Target, a phosphopantetheine-binding protein from Pseudomonadota (possibly a single domain of it): MNTELAQILGDILSVDRPLDGSESLSILGLDSLSVIRLVVKIEEDLHIRFPEEALQASTFLTVDSLSAVVSDLVKDAGI

Starting design, an 83-residue minibinder: KLLRIILEIFKTIAKLLEEIEKLSDSDDVKEFKKKFKKMADKFLDVVFNNKDSPNSKKIAEEVLKEIQELIEELIKLYEKIKA

A model of the two together, with the target as the first chain:
């Protein structure tokens, strides 16, 4: 998992421990406001942009699902 | 697209709210957060579950109307804190 993404998740969800990839983001505290804040921080800090097709429920289910989408977006951006 | 426009507005509101929270944790700020969260719930339900449905445009138009009121409240909140 991207180290910057791990930091962003910890900050947004107020988790001070390593996150397991199978953990549910909703159980960790992700809600509609924090989804928006998460998108803002990811786009700013990783210099990417979520396309509309990436903005779907499956993306934000678990740490692994978000990490995979973000990793693909970072790779596509050539960073 | 209307959904992308609304998303960009919500991103801007979220950034401004973060700045306001650095300055104040008043009941007015907490109430604004509740209103913003309710509107975000409605919007993200469309984006996550219904973006291709016939209802998505109607719901997005309703959200856009409600955003105008939310933005006016945000501006008033900011002016009150800066006064």
């Amino acid at each position: 998992m991207n180290t910057e993404l791990a930091q962003i998740l910890g900050d947004i969800l107020s988790v001070d421990r390593p996150l397991d990839g199978s953990e549910s983001l909703s159980i960790l505290g992700l809600d509609s406001l924090s989804v928006i804040r998460l998108v803002v921080k990811i786009e700013e800090d990783l210099h990417i942009r979520f396309p509309e097709e990436a903005l779907q429920a499956s993306t934000f289910l678990t740490v692994d699902s978000l990490s995979a989408v973000v990793s693909d977006l970072v790779k596509d951006a050539g960073i | 697209k209307l959904l992308r426009i609304i998303l960009e507005i919500f991103k801007t509101i979220a950034k401004l709210l973060e700045e306001i929270e650095k300055l104040s944790d008043s009941d007015d700020v907490k109430e604004f957060k509740k209103k913003f969260k309710k509107m975000a719930d409605k919007f993200l339900d469309v984006v996550f579950n219904n973006k291709d449905s016939p209802n998505s445009k109607k719901i997005a138009e309703e959200v856009l109307k409600e955003i105008q009121e939310l933005i006016e409240e945000l501006i008033k909140l900011y002016e009150k804190i800066k006064a």

The target site is largely helical, with a hydrophobic strip of L33, V35, I36, V39 and V40 bordered by polar residues such as D31, S32, R37, E43 and E44. Beside it, the stretch from R49 to F60 offers backbone groups and more nonpolar surface. The binder meets this site mainly with its first two helices.

All structures and binding effects here are computed, not measured. Each mutant is compared with the baseline, the best design so far. Names such as V40 refer to the target unless marked as the binder's, while changes and numbered positions always belong to the binder.

## Mutant 1

Is a mutant with E to K at position 8, E to Q at 21 and F to W at 48 better or worse than the baseline?

Prediction: Far worse; computed binding drops. Reversing the charge at position 8, in helix 1, removes a salt bridge with R49. In helix 2, tryptophan keeps much of phenylalanine's packing, but the binder's nearby K51 loses its hydrogen bonds to the backbone of E52 and L55. Either loss could matter.

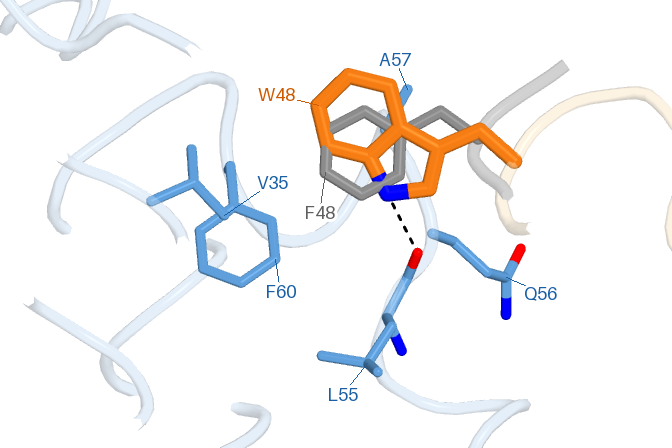
F to W at position 48 beside V35, L55, Q56, A57 and F60, with the old side chain gray, the new one orange and the target's residues blue. The close-ups each come from a single predicted structure, whose polar contacts are dashed; the text follows the consensus of the predictions, so the two can differ.

## Mutant 2

Should we worry about E to M at position 8, F to L at 48 and N to S at 49?

Prediction: Yes, binding is expected to worsen greatly. Uncharged methionine cannot pair with R49. Leucine still touches Q56 and A57 but lacks the ring's contacts with L55 and F60. Position 49 had only grazed A57.

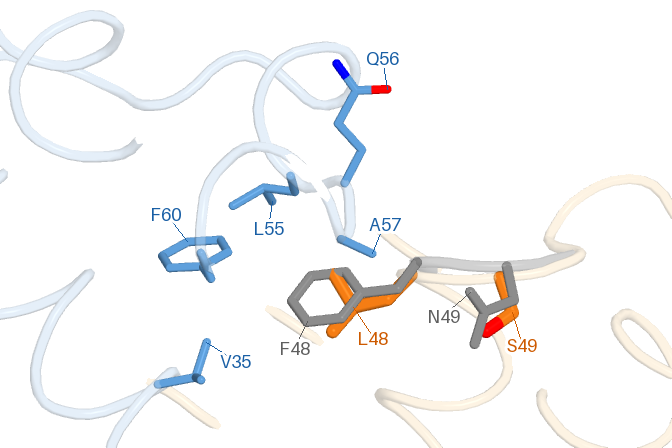
F to L at position 48 and N to S at 49, near L55, Q56, A57 and F60.

## Mutant 3

Tighter, looser or the same with F to L at position 10, F to Q at 48 and K to R at 51?

Prediction: About the same, so the baseline stands. Leucine rests on I36 as phenylalanine did. Glutamine gives up F60 but hydrogen-bonds to the L55 backbone, while arginine trades lysine's backbone bonds for contact with E53. New contacts, including the binder's L7 against L55, may offset the losses.

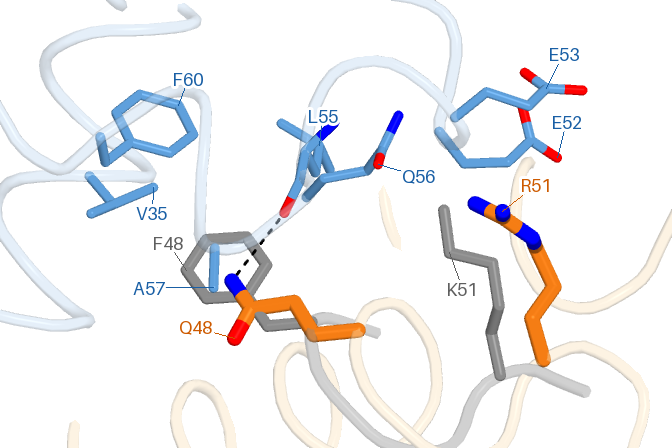
F to Q at position 48 and K to R at 51, near E52, E53, L55 and F60.

## Mutant 4

Does K to Q at position 11, with K to I at 33 and N to M at 49, bind better or worse?

Prediction: Much worse. Lysine at position 11 lays its chain on V40 and its charge against E43. Glutamine touches I36 and V40 but cannot make the salt bridge, a plausible cost. Position 33 also loses its contact with L33, and methionine finds no lasting partner.

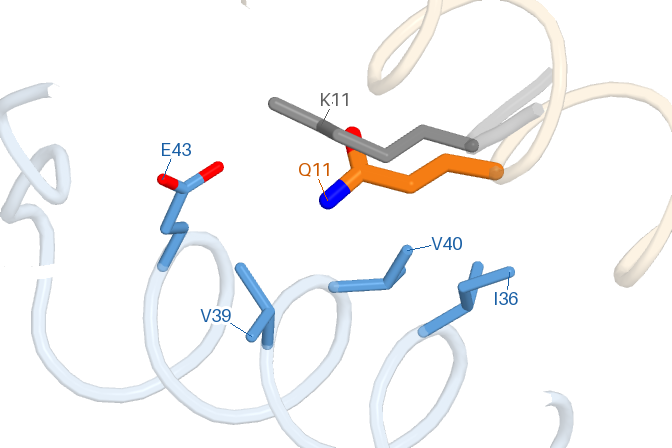
K to Q at position 11, near I36, V39, V40 and E43.

## Mutant 5

Is there cause for concern in E to S at position 8, F to Y at 36 and L to E at 44?

Prediction: Yes, modelled binding falls sharply. No reliable bound arrangement emerges, so the new contacts are unknown. The original residues paired with R49 and lay against L33, S32 and V35. A charge beside nonpolar V35 may be costly, but the changes cannot be separated.

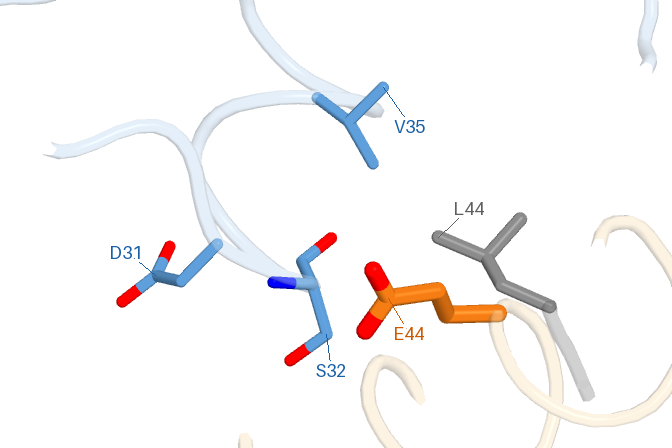
L to E at position 44, near D31, S32 and V35.

## Mutant 6

What is the verdict on E to D at position 21, D to E at 41 and L to F at 44?

Prediction: Looser. Aspartate at position 41 hydrogen-bonds to S32, whereas the longer glutamate merely touches it. Phenylalanine keeps leucine's contacts and adds I36, and position 21 loses only a faint touch on R37. The contacts do not clearly explain the decline.

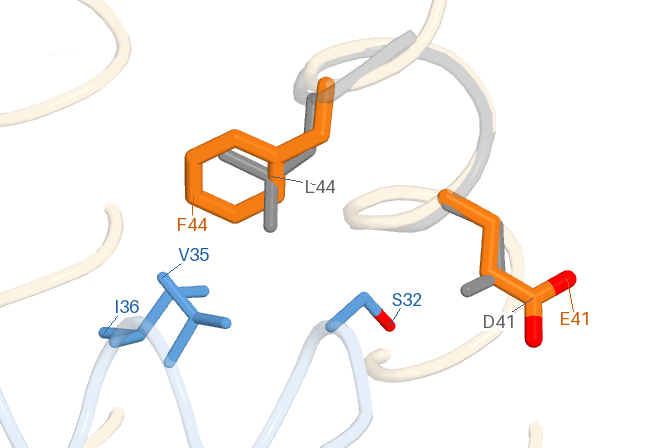
L to F at position 44 and D to E at 41, near S32, V35 and I36.

## Mutant 7

Would F to L at position 36, A to Q at 40 and D to E at 41 bind better or worse?

Prediction: Far worse. Leucine fails to hold L33 as the ring did, and position 41 again loses its hydrogen bond. Alanine at position 40 sits against S32, while glutamine extends toward L33 and I36. A larger, polar side chain may fit poorly there.

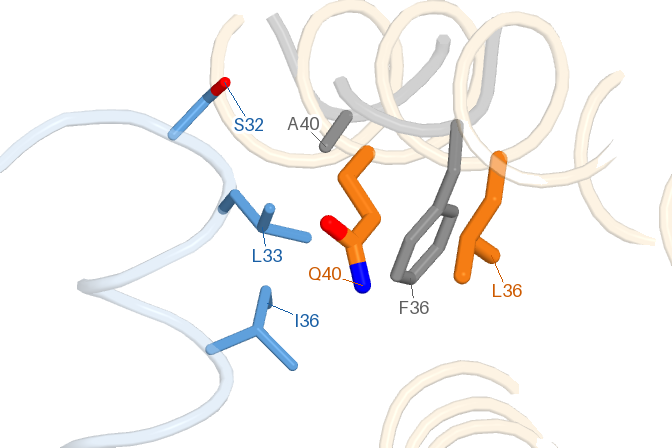
A to Q at position 40 and F to L at 36, near S32, L33 and I36.

## Mutant 8

Should we be wary of L to F at position 7, E to N at 8 and K to R at 11?

Prediction: Yes, binding is predicted to weaken considerably. Where leucine only brushed L55, phenylalanine settles against I36, V39 and L55. However, asparagine loses the R49 salt bridge, and arginine pairs with E44 instead of E43. The disturbed charge pairs may outweigh the added packing.

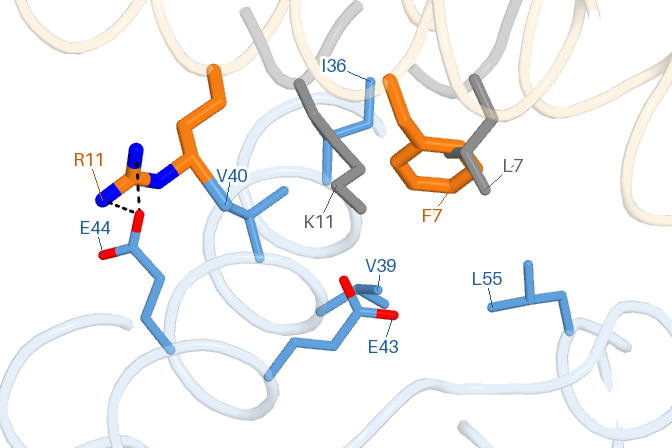
K to R at position 11 and L to F at 7, near I36, V39, E43, E44 and L55.

## Mutant 9

Tighter, looser or unchanged with K to P at position 15, D to E at 41 and K to F at 51?

Prediction: Much looser. Proline loses lysine's contacts with V40 and E44 and may distort helix 1. In the binder's loop, phenylalanine touches E52 but its ring cannot hydrogen-bond to the backbone of E52 and L55. Position 41 also drops its bond to S32.

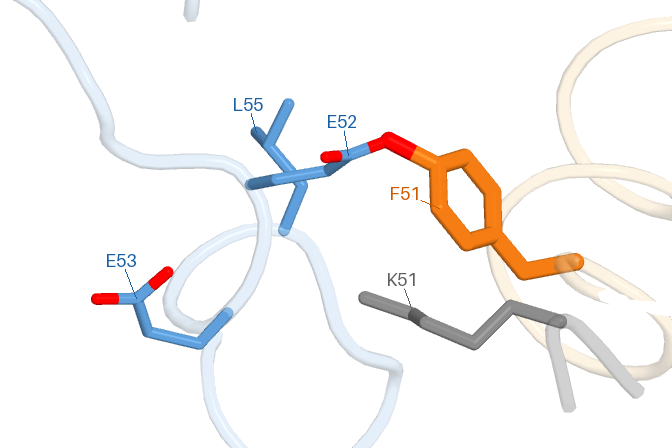
K to F at position 51, near E52, E53 and L55.

## Mutant 10

Is binding better or worse with R to Y at position 4, F to Y at 10 and F to A at 36?

Prediction: Worse. Tyrosine at position 4 replaces a like-charge approach to R49 with a hydrogen bond, but gives up arginine's bond to the F50 backbone. Position 10 keeps I36. Alanine hardly reaches L33, and that lost hydrophobic cover may contribute.

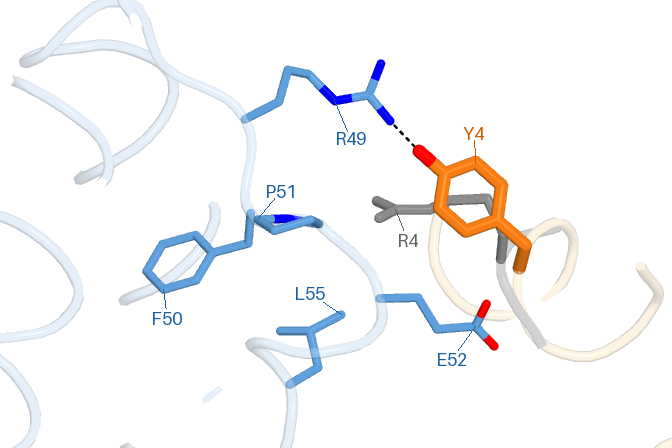
R to Y at position 4, near R49, F50 and E52.

## Mutant 11

Should we worry about R to G at position 4, V to A at 47 and K to R at 51?

Prediction: No, they should enhance binding, and this mutant becomes the baseline. Glycine removes a positive charge near R49, and its backbone hydrogen-bonds to E52. Alanine still touches L55, and arginine keeps the bonds to the backbone of E52 and L55. The binder's L7 gains contact with E52 and L55, though its K15 loses the salt bridge with E44. Less repulsion and smaller side chains may allow a closer fit, but no change is tested alone.

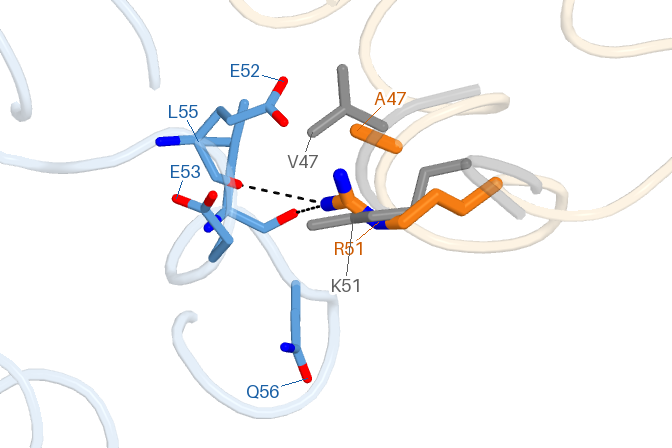
K to R at position 51 and V to A at 47, near E52, E53, L55 and Q56.

## Mutant 12

What is the verdict on E to Y at position 8, K to N at 11 and A to N at 40?

Prediction: Much looser. Tyrosine leaves R49 for V40 and E43. Asparagine at position 11 keeps V40 but loses lysine's bonds to E43 and the F50 backbone. Asparagine at position 40 adds hydrogen bonds to S32. The binder's L7 moves from E52 and L55 to I36 and V39, suggesting that helix 1 shifts without its salt bridges.

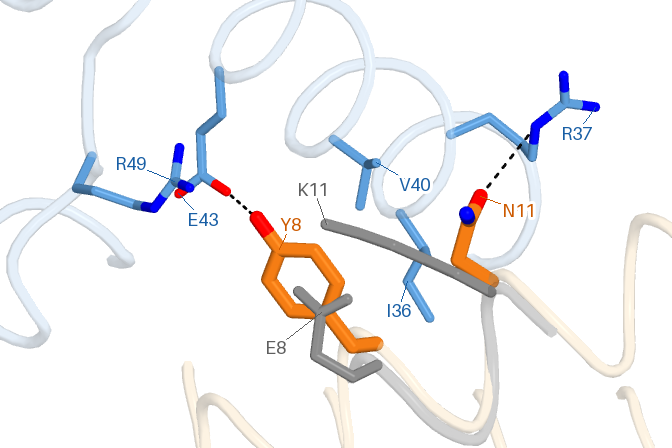
K to N at position 11 and E to Y at 8, near V40, E43 and R49, with the old binder laid onto the new pose.

## Mutant 13

Does L to Y at position 7, with F to L at 10 and M to I at 39, bind better or worse?

Prediction: Better; modelled binding improves, and this mutant becomes the baseline. Tyrosine keeps leucine's contacts with E52 and L55, extends to V39, F50 and P51, and hydrogen-bonds to the F50 backbone. A ring with a polar tip suits a nonpolar surface edged by backbone. It is the likeliest source of the gain, since position 10 now only skims I36 and position 39 has no lasting target contact.

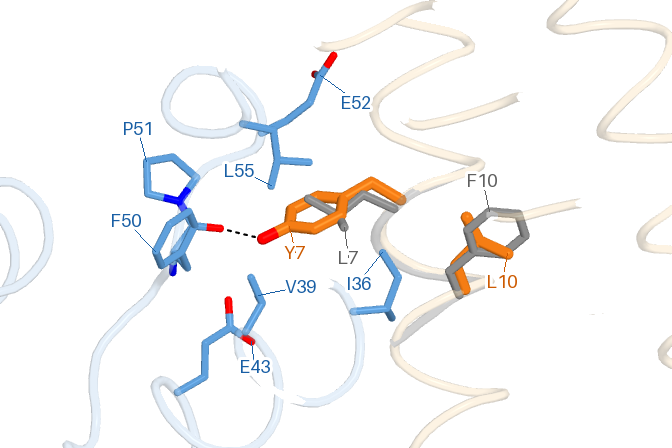
L to Y at position 7 and F to L at 10, near I36, V39, F50, P51, E52 and L55.

## Mutant 14

Is there cause for concern in E to Q at position 18, F to W at 36 and F to R at 48?

Prediction: Yes, computed binding falls steeply. Glutamine removes a like charge near E44, and tryptophan adds I36 to its contact with L33. But arginine loses L55 and F60, and the binder's R51 lets go of the L55 backbone. A charge probably suits this mostly nonpolar patch poorly.

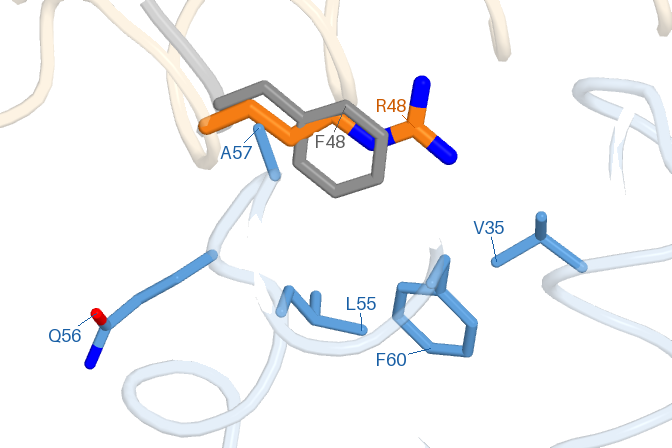
F to R at position 48, near L55, Q56, A57 and F60.

## Mutant 15

Tighter, looser or the same with K to I at position 11, L to F at 17 and A to T at 40?

Prediction: Far looser. Isoleucine lies on V39 and V40 but cannot pair with E43, suggesting that packing alone is insufficient here. Threonine gains a hydrogen bond to S32 and touches I36, yet its bulk may displace the binder's F43, which loses I36. Position 17 stays peripheral.

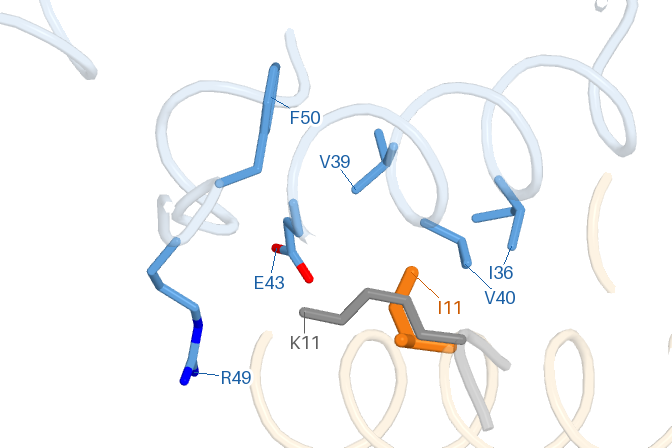
K to I at position 11, near V39, V40, E43 and R49.

## Mutant 16

Would L to I at position 3, K to R at 15 and D to G at 41 bind better or worse?

Prediction: Neither; it is about the same, and the baseline stands. Position 3 still only brushes E52, and arginine rests on V40 as lysine did. Glycine gives up the hydrogen bond to S32, so that bond appears dispensable here.

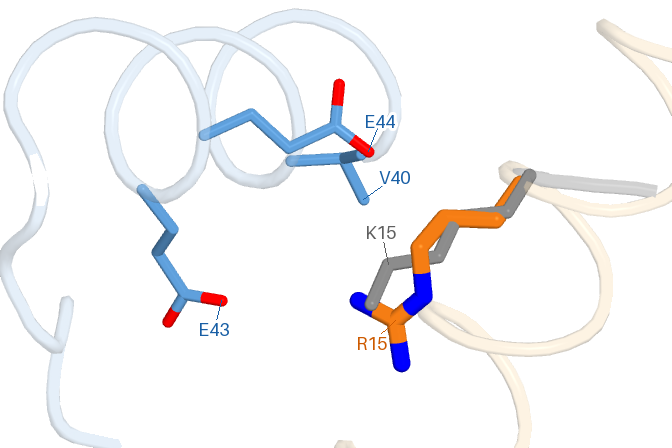
K to R at position 15, near V40, E43 and E44.

## Mutant 17

Should we be wary of L to K at position 3, K to F at 37 and D to G at 41?

Prediction: Yes, binding is expected to worsen greatly. Phenylalanine keeps lysine's packing and backbone bond to S32 but loses the salt bridge with D31. That loss is the leading suspect, because glycine at position 41 is tolerated in mutant 16 and position 3 hardly meets the target.

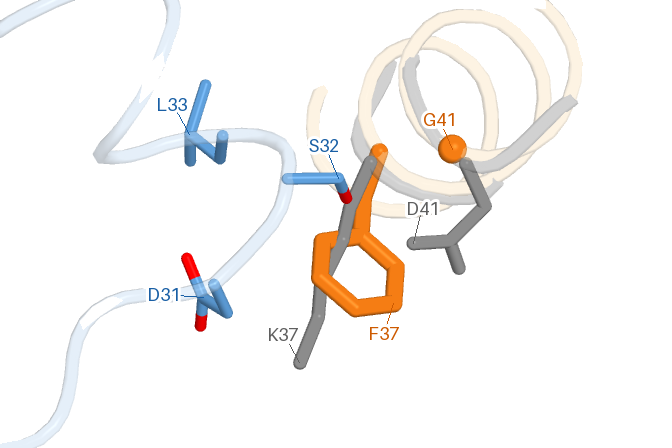
K to F at position 37 and D to G at 41, near D31, S32 and L33.

## Mutant 18

What is the verdict on E to D at position 18, K to Y at 33 and L to Y at 44?

Prediction: Much looser. The first two changes look helpful, replacing like-charge approaches with a salt bridge to R37 and packing on L33. However, tyrosine at position 44 loses V35, and the binder's Y7 loses F50 and P51. The larger ring may unsettle the wider interface.

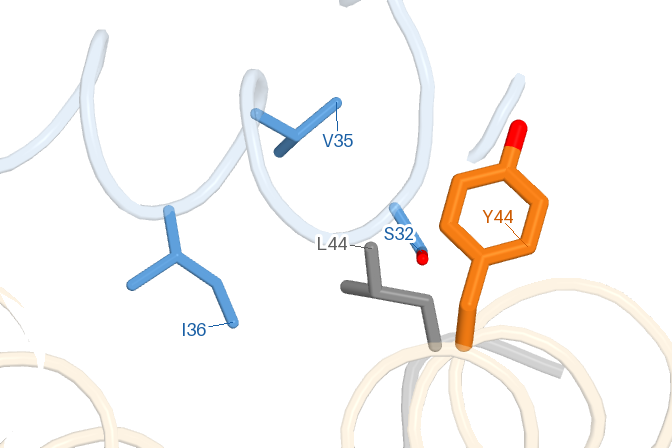
L to Y at position 44, near S32, V35 and I36.

## Mutant 19

Is binding better or worse with K to R at position 15, L to S at 44 and F to D at 48?

Prediction: Far worse. Arginine, tolerated in mutant 16, adds a salt bridge with E44. Serine loses V35, and aspartate hydrogen-bonds to the A57 backbone but abandons L55, Q56 and F60. The binder's Y7 again loses F50 and P51. Stripping hydrophobic packing from helix 2 is the likely cause.

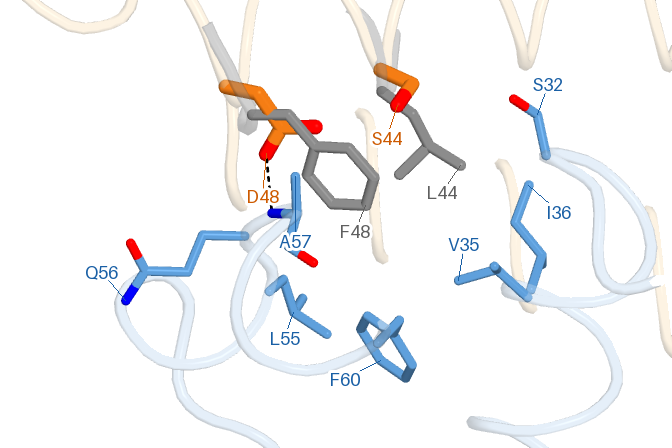
F to D at position 48 and L to S at 44, near S32, V35, L55, A57 and F60.

## What the target wants

The best design is mutant 13, which also carries the changes of mutant 11. It has a confidently modelled interface and is predicted to bind far better than the start.

Final design: KLLGIIYEILKTIAKLLEEIEKLSDSDDVKEFKKKFKKIADKFLDVAFNNRDSPNSKKIAEEVLKEIQELIEELIKLYEKIKA

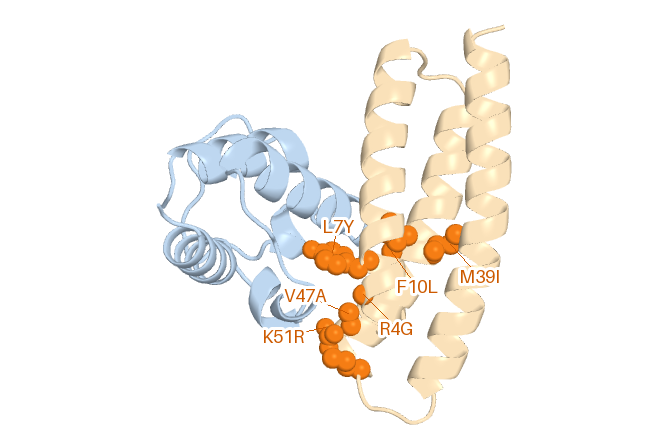
The final complex, with the target pale blue, the binder pale orange and side chains that differ from the start as orange spheres.

Because the changes come in groups, each position's role is an inference. On helix 1, the predictions favor tyrosine at position 7, packed between V39 and L55 and bonded to the F50 backbone. They also favor glutamate at 8 facing R49 and lysine at 11 facing E43. Every mutant altering either of these two is predicted to be far worse, even with arginine at 11.

On helix 2, they favor phenylalanine at position 36 against L33, lysine at 37 for D31, a small alanine at 40 beside S32 and leucine at 44 against V35. Phenylalanine at 48 covers L55 through F60, though glutamine is tolerated in one combination. Position 51 suits lysine or arginine, which can bond to the backbone of E52 and L55. Small residues at 4 and 47 accompany a predicted gain, while positions 3, 10, 15 and 41 allow some variation.

The predictions argue against breaking the salt bridges to D31, E43 and R49, adding bulk at positions 40 and 44, putting charges at 44 or 48, and placing proline in helix 1. New contacts do not reliably make up for those losses.